# A helical minibinder against a secreted actinomycete protein

The starting design was a 71-residue minibinder that laid its first and third helices against a helical face of the target, a secreted protein from Actinomycetes. Every structure and binding outcome described here was computed, and none was measured.

Target sequence: MSRTRLERVRAAVGIASLALQQIEDDLGADDVDQAELAAILRELIEDTDPPGGFLAALAQLLTVAAKRAEQIEPDRDGDASCPLYEAAALLTDNAGMRLIWAANSLDSQGVSA

Starting design: SEVEAYLASVRERMGNVKSVAEAREILRAFGERTERFARAGGDPDETAYMVRVYLAHEDNVLYLERREAAR

Modelled complex:
Amino acid sequence: MSRTRLERVRAAVGIASLALQQIEDDLGADDVDQAELAAILRELIEDTDPPGGFLAALAQLLTVAAKRAEQIEPDRDGDASCPLYEAAALLTDNAGMRLIWAANSLDSQGVSA
Amino acid sequence: SEVEAYLASVRERMGNVKSVAEAREILRAFGERTERFARAGGDPDETAYMVRVYLAHEDNVLYLERREAAR
């Protein structure tokens, strides 16, 4: 009855959810200022080399899932894999850009965008 | 790869734009680079990746346009 792989993934998601709750609690602290908020946002963004950051990690996970969907699907029309690849690109190069612009605004110029 | 390095450079430049006009120019140049890569027989998987990233940045430009119009 037990599926060990799915159980491990479920536990890992629970750990990730708790980590996100911790970040949320930290963001809610009364003494978080502009500089610290910008720094926290930058921790979520892929701005280190080699790739790091939460968005890059999530995008890579979706890319792996997309490749698996291609291997499993009998047809090659990309009904499952294309939206997963699209989601990955949106995370790094759309949502990530919004985070970069928000962090830049907080850091140096206020409203410079 | 060279495609990844280029896309990282686009991300950096788009992050540092000072105006919507600047963002439009980055997008235009990116579109030209992508077309050139495809015409030169570039890898189909990399070309598809470049197109997906191009579309993400197209939406970035639209966002910047909305923000400018709302000011």

On binder helix 1, Arg11 formed a salt bridge with target Asp93 and joined Met14 against target Met97. Backbone hydrogen bonds linked Met14 and Gly15 to target Trp101 and Asn104, respectively.

On binder helix 3, Arg52 lay against target Tyr85 and Glu86, and Val53 and Ala56 against Asp93. The binder's Asp59 and Asn60 made polar contacts around target Asp93, Asn94 and Arg98. Its Tyr63 and Leu64 rested on target Trp101, while its Arg66 sat near the like-charged target Arg98.

## Step 1: Arg52Glu, Ala56Leu and Asp59Met

With Arg52Glu, Ala56Leu and Asp59Met on the binder, predicted affinity roughly matched that of the start. Leu56 spread onto target Ala89 and Leu90, but Glu52 faced the like charge of target Glu86, and Met59 gave up polar bonds to target Asn94 and Arg98. Gains and losses may have cancelled. The starting design was retained.

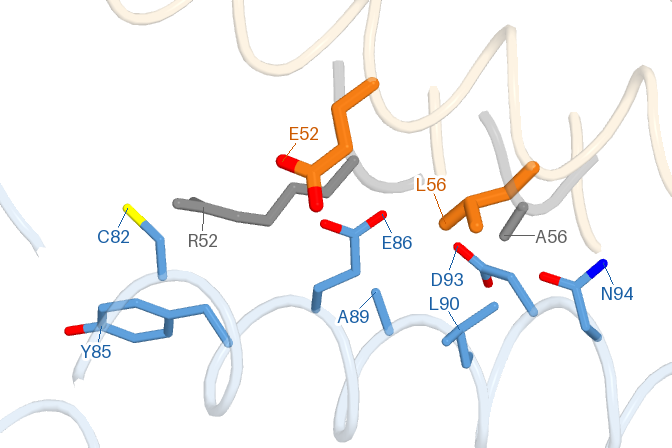
Ala56Leu and Arg52Glu near target Tyr85, Glu86, Ala89 and Leu90, with old side chains gray, new ones orange and target residues blue. The close-ups each come from a single predicted structure, whose polar contacts are dashed; some don't hold up in repeat predictions, and the text doesn't count them.

## Step 2: Arg52Tyr

With Arg52Tyr, the binder was predicted to hold the target far more firmly. The tyrosine kept the contacts with target Tyr85 and Glu86 and reached Cys82, while binder Tyr49 settled against target Tyr85 and Ala89. A flat ring probably suited this patch better than a flexible, charged chain. This became the best design so far.

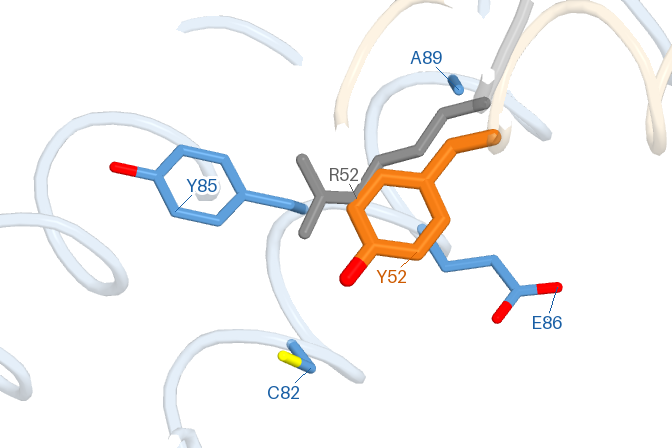
Arg52Tyr beside target Cys82, Tyr85, Glu86 and Ala89.

## Step 3: Tyr49Arg, Glu58Lys and Asn60Asp

When Tyr49Arg, Glu58Lys and Asn60Asp were introduced, the modelled complex was tighter. Asp60 lost a hydrogen bond to the backbone of target Asp93 but gained a salt bridge with Arg98. Arg49 only grazed target Ala89, and position 58 made no lasting contact before or after. The new charge pair may have helped, although no substitution was tested alone. All three were carried forward.

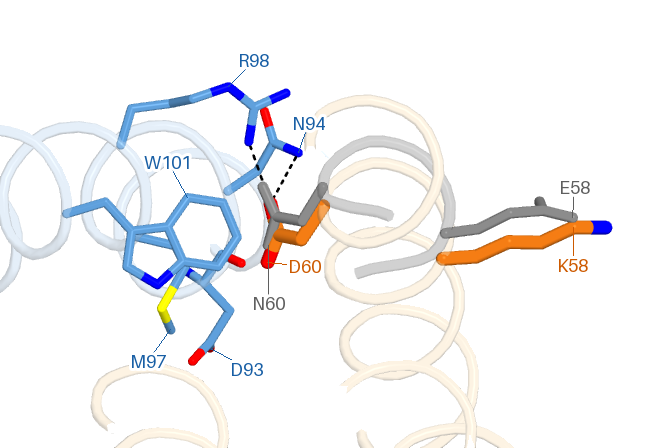
Asn60Asp and Glu58Lys, shown with target Asp93, Asn94, Met97, Arg98 and Trp101.

## Step 4: Gly15Tyr

The Gly15Tyr variant had lower predicted affinity than the best design so far and was set aside. The ring added contacts with target Met97 and Ile100, but binder Arg11 lost its own contact with Met97. A bulky side chain in place of glycine may have disturbed the seating of helix 1.

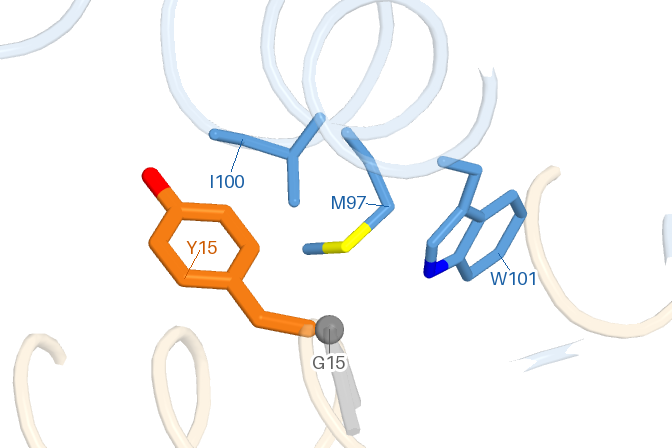
Gly15Tyr beside target Met97, Ile100 and Trp101.

## Step 5: Tyr63Trp

With Tyr63Trp, the binder was expected to hold the target about as firmly. Both rings lay against target Arg98 and Trp101, suggesting that tyrosine already supplied the aromatic surface this site could use. Tyr63 stayed.

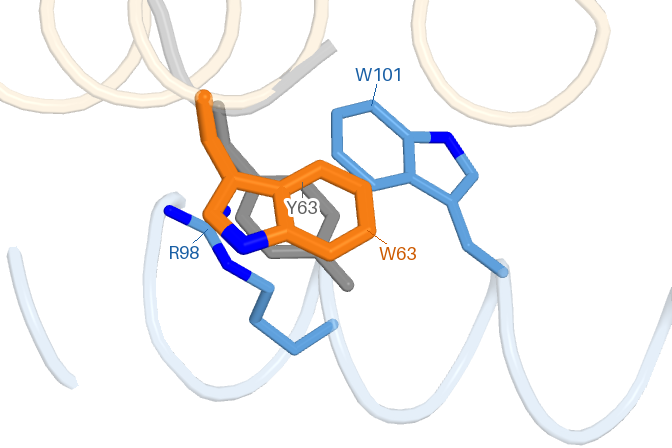
Tyr63Trp beside target Arg98 and Trp101.

## Step 6: Asp59Met

When Asp59Met was introduced alone, the predicted complex was weaker. The aspartate had made a hydrogen bond to target Asn94 and a salt bridge with Arg98, whereas methionine merely brushed these residues and Leu90. Losing those bonds was the likely cost, one that the accompanying substitutions may have offset in step 1. Asp59 was kept.

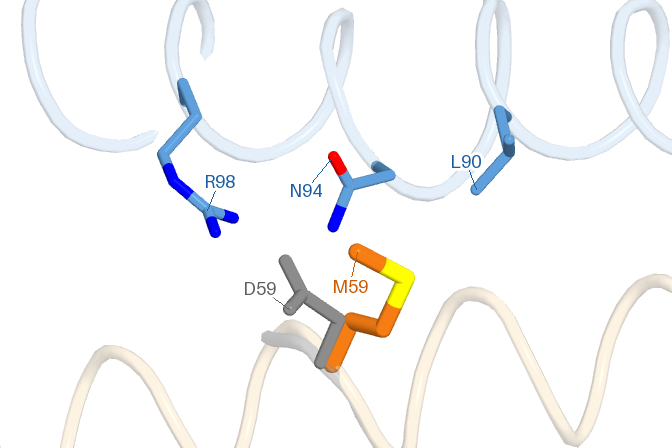
Asp59Met near target Leu90, Asn94 and Arg98.

## Step 7: Leu55Arg and Asp60Asn

Leu55Arg and Asp60Asn together increased computed affinity relative to the best design so far. Leu55 had made no lasting contact, but Arg55 formed a salt bridge with target Glu86. The restored Asn60 exchanged the salt bridge to target Arg98 for a hydrogen bond and regained the backbone of Asp93. Either change could have contributed, and both were carried forward.

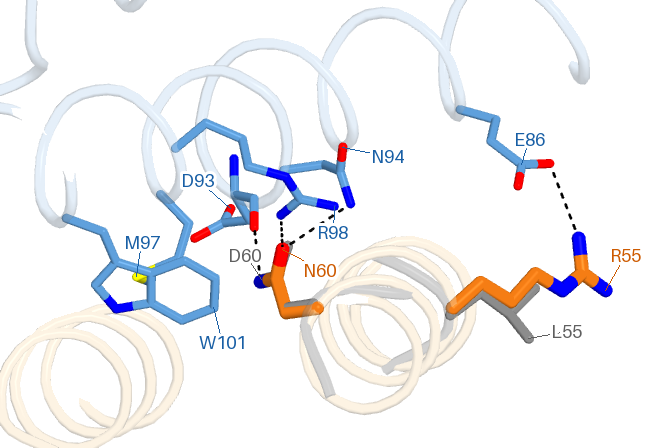
Asp60Asn and Leu55Arg with target Glu86, Asp93, Asn94 and Arg98.

## Step 8: Gly15Leu and Arg49Met

With Gly15Leu and Arg49Met, the binder was predicted to hold the target far less firmly. Leu15 reached target Met97 and Ile100, but binder Arg11 and Asn60 both lost contact with Met97, and Met14 lost its backbone hydrogen bond to target Trp101. Met49 scarcely met target Tyr85, and binder Asp45 came near the like-charged target Glu70. The resemblance to step 4 suggested crowding at position 15, though Met49 may have shared the blame. Neither was kept.

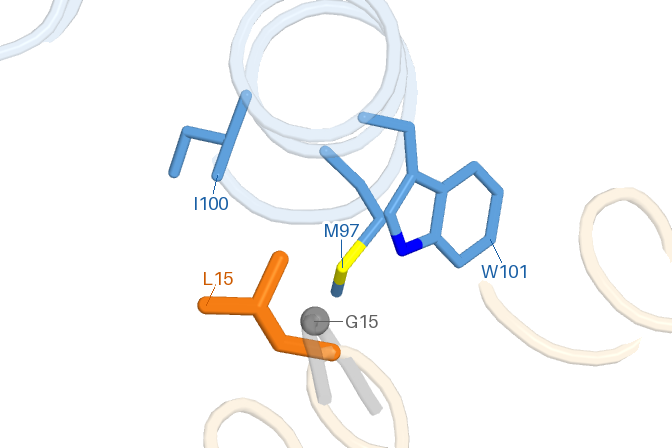
Gly15Leu beside target Met97, Ile100 and Trp101.

## Step 9: Ser9Asp and Arg55Leu

Introducing Ser9Asp and Arg55Leu weakened the modelled complex, and both were dropped. Position 9 had no stable contact in either form, while Leu55 could not pair with target Glu86. The missing salt bridge was the simplest explanation, although an indirect effect of Asp9 remained possible.

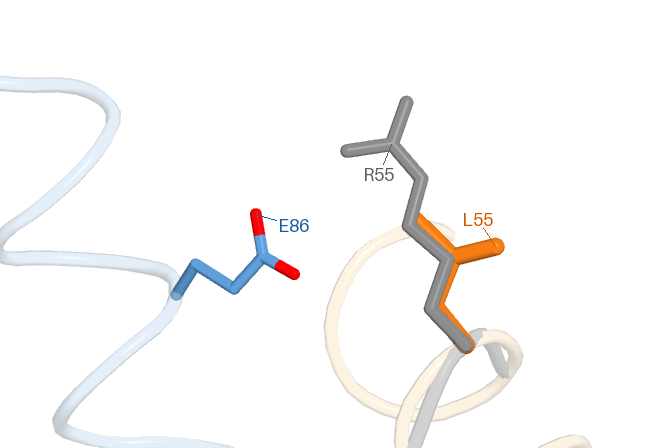
Arg55Leu near target Glu86.

## Step 10: Ala8Leu and Asn60Leu

The variant carrying Ala8Leu and Asn60Leu fell below the best design so far in predicted affinity. Position 8 stayed out of contact. Leu60 still lay against target Met97 and Trp101 but lost the hydrogen bonds to Asp93, Asn94 and Arg98. New contacts from binder Ala56 to target Leu90 and from binder His57 to target Asp93 apparently did not compensate. The pair was discarded.

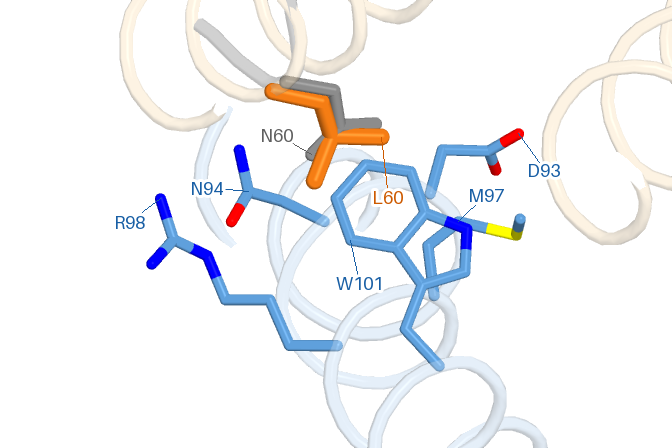
Asn60Leu among target Asp93, Asn94, Met97, Arg98 and Trp101.

## Step 11: Ala56Tyr and His57Asn

With Ala56Tyr and His57Asn, the binder's computed hold on the target was much weaker. Tyr56 left target Asp93, lay over Ala89 and Leu90, and hydrogen-bonded to Glu86, which lost its salt bridge with binder Arg55. Position 57 made only glancing contact in either form. The large ring may have displaced a more valuable interaction than any it added. Neither substitution was retained.

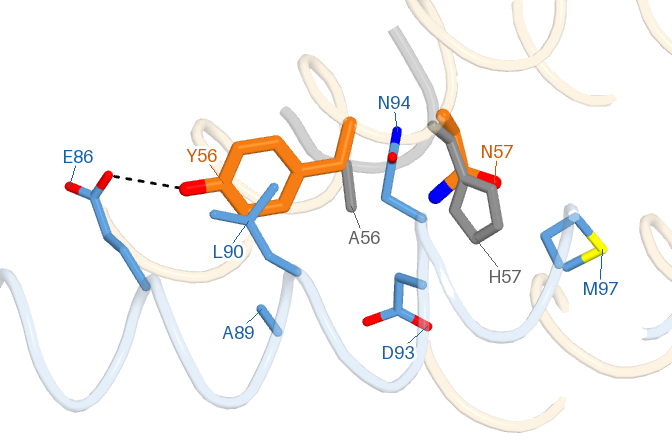
Ala56Tyr and His57Asn near target Glu86, Ala89, Leu90 and Asp93.

## Step 12: Met14Ile, Ala56Met and Asp59Leu

When Met14Ile, Ala56Met and Asp59Leu were introduced, the predicted complex was far weaker, and the variant was rejected. It could not be placed reliably on the target, so its contacts were unknown. Leucine could not have reproduced the polar bonds of Asp59 to target Asn94 and Arg98, but the side chains facing target Met97 and Asp93 had changed as well.

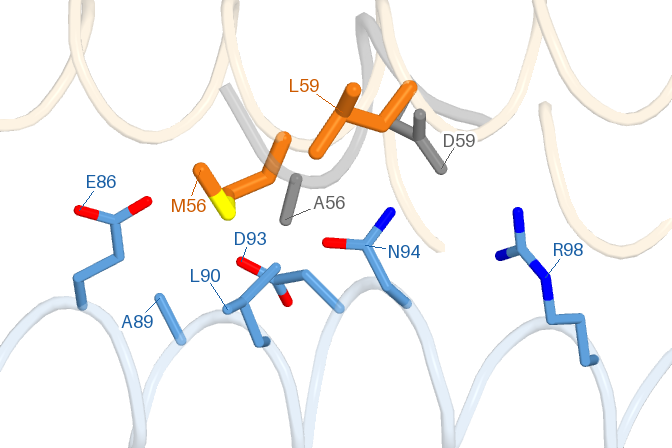
Ala56Met and Asp59Leu with target Leu90, Asp93, Asn94 and Arg98.

## Step 13: Thr34Ile, Arg49His and Arg55Leu

Thr34Ile, Arg49His and Arg55Leu sharply decreased predicted affinity and were not kept. The salt bridge to target Glu86 disappeared again, His49 lost the faint contact with target Ala89, and position 34, on binder helix 2, remained outside the interface. The contacts did not explain why the decline exceeded that of step 9.

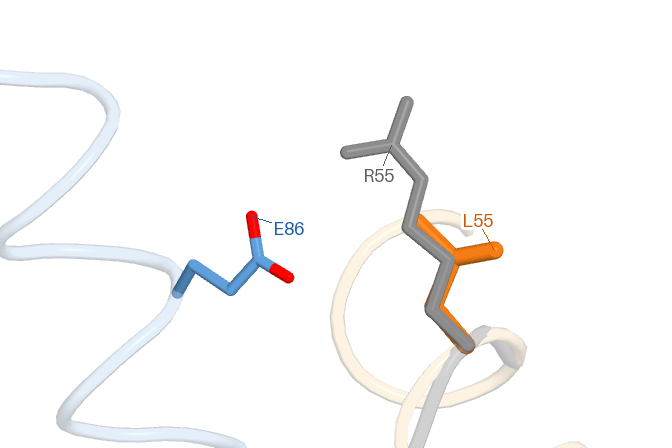
Arg55Leu shown with target Glu86.

## Step 14: Tyr63Arg

With Tyr63Arg, the binder was expected to hold the target much less firmly, and no dependable binding arrangement emerged. Tyrosine and tryptophan had both rested on target Arg98 and Trp101. Arginine presumably failed by removing the ring while bringing a positive charge toward Arg98. Tyr63 was retained.

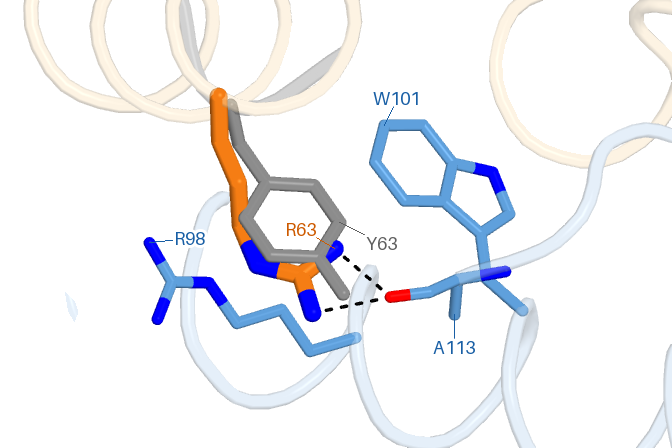
Tyr63Arg with target Arg98, Trp101 and Ala113.

## Step 15: Arg11His, Tyr52His and Asn60Thr

Once Arg11His, Tyr52His and Asn60Thr were introduced, the modelled complex was far weaker and its geometry uncertain. The original residues had supplied, respectively, the salt bridge to target Asp93, the ring against Tyr85 and the hydrogen bonds around Asn94. Shorter side chains may have fallen out of reach at any of these sites. None was carried forward.

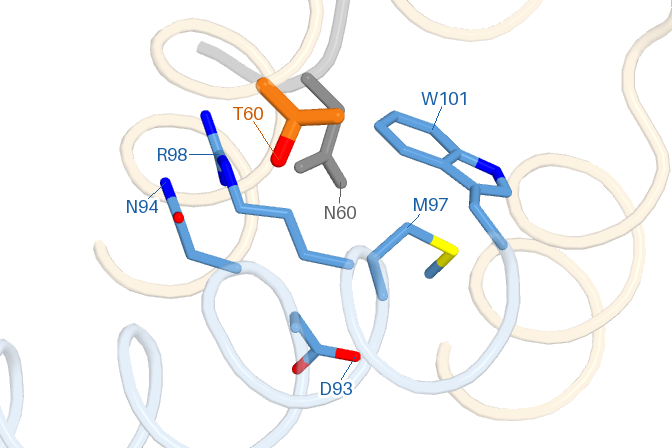
Asn60Thr with target Asp93, Asn94, Met97, Arg98 and Trp101.

## Step 16: Arg55Lys, Asn60Glu and Leu64Tyr

The variant with Arg55Lys, Asn60Glu and Leu64Tyr had much lower predicted affinity than the best design so far and was set aside. Its position on the target was unresolved. Glutamate may have been too long for a site that accepted asparagine and aspartate, but the partners of target Glu86 and Trp101 at positions 55 and 64 had also changed.

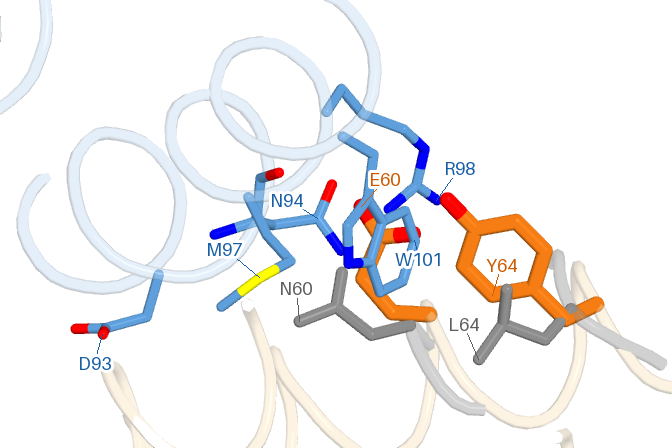
Asn60Glu and Leu64Tyr, laid onto the earlier design's pose, with target Asn94, Met97, Arg98 and Trp101.

## The final design

The best design overall came from step 7. It differed from the start by Tyr49Arg, Arg52Tyr, Leu55Arg and Glu58Lys, had a confidently modelled interface, and was predicted to bind far better.

Final design: SEVEAYLASVRERMGNVKSVAEAREILRAFGERTERFARAGGDPDETARMVYVYRAHKDNVLYLERREAAR

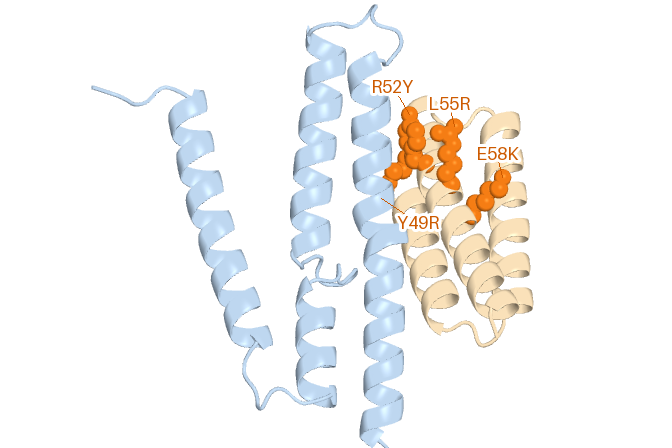
The whole final complex, with the target pale blue, the binder pale orange and the side chains that differ from the start as orange spheres.

## What this target wants from a binder

The predictions favored a binder helix 3 with an aromatic residue toward each end of its contact strip and polar side chains between them. Tyr52, against target Tyr85 and Glu86, gave the only gain traced to a single substitution. Position 63, against target Arg98 and Trp101, accepted tyrosine or tryptophan.

Between the rings, the models favored aspartate at 59 for target Asn94 and Arg98. Combined substitutions also pointed to arginine at 55 for target Glu86, and to asparagine or aspartate at 60. On helix 1, Arg11 and Met14 covered target Asp93 and Met97, though neither was varied alone, and glycine was preferred at 15.

The predictions argued against bulk at position 15, arginine at 63 and hydrophobic replacements at 55, 59 or 60, and more tentatively against a large ring at 56. Added contacts did not improve predicted binding in the variants where bulky side chains displaced a neighbor's interactions.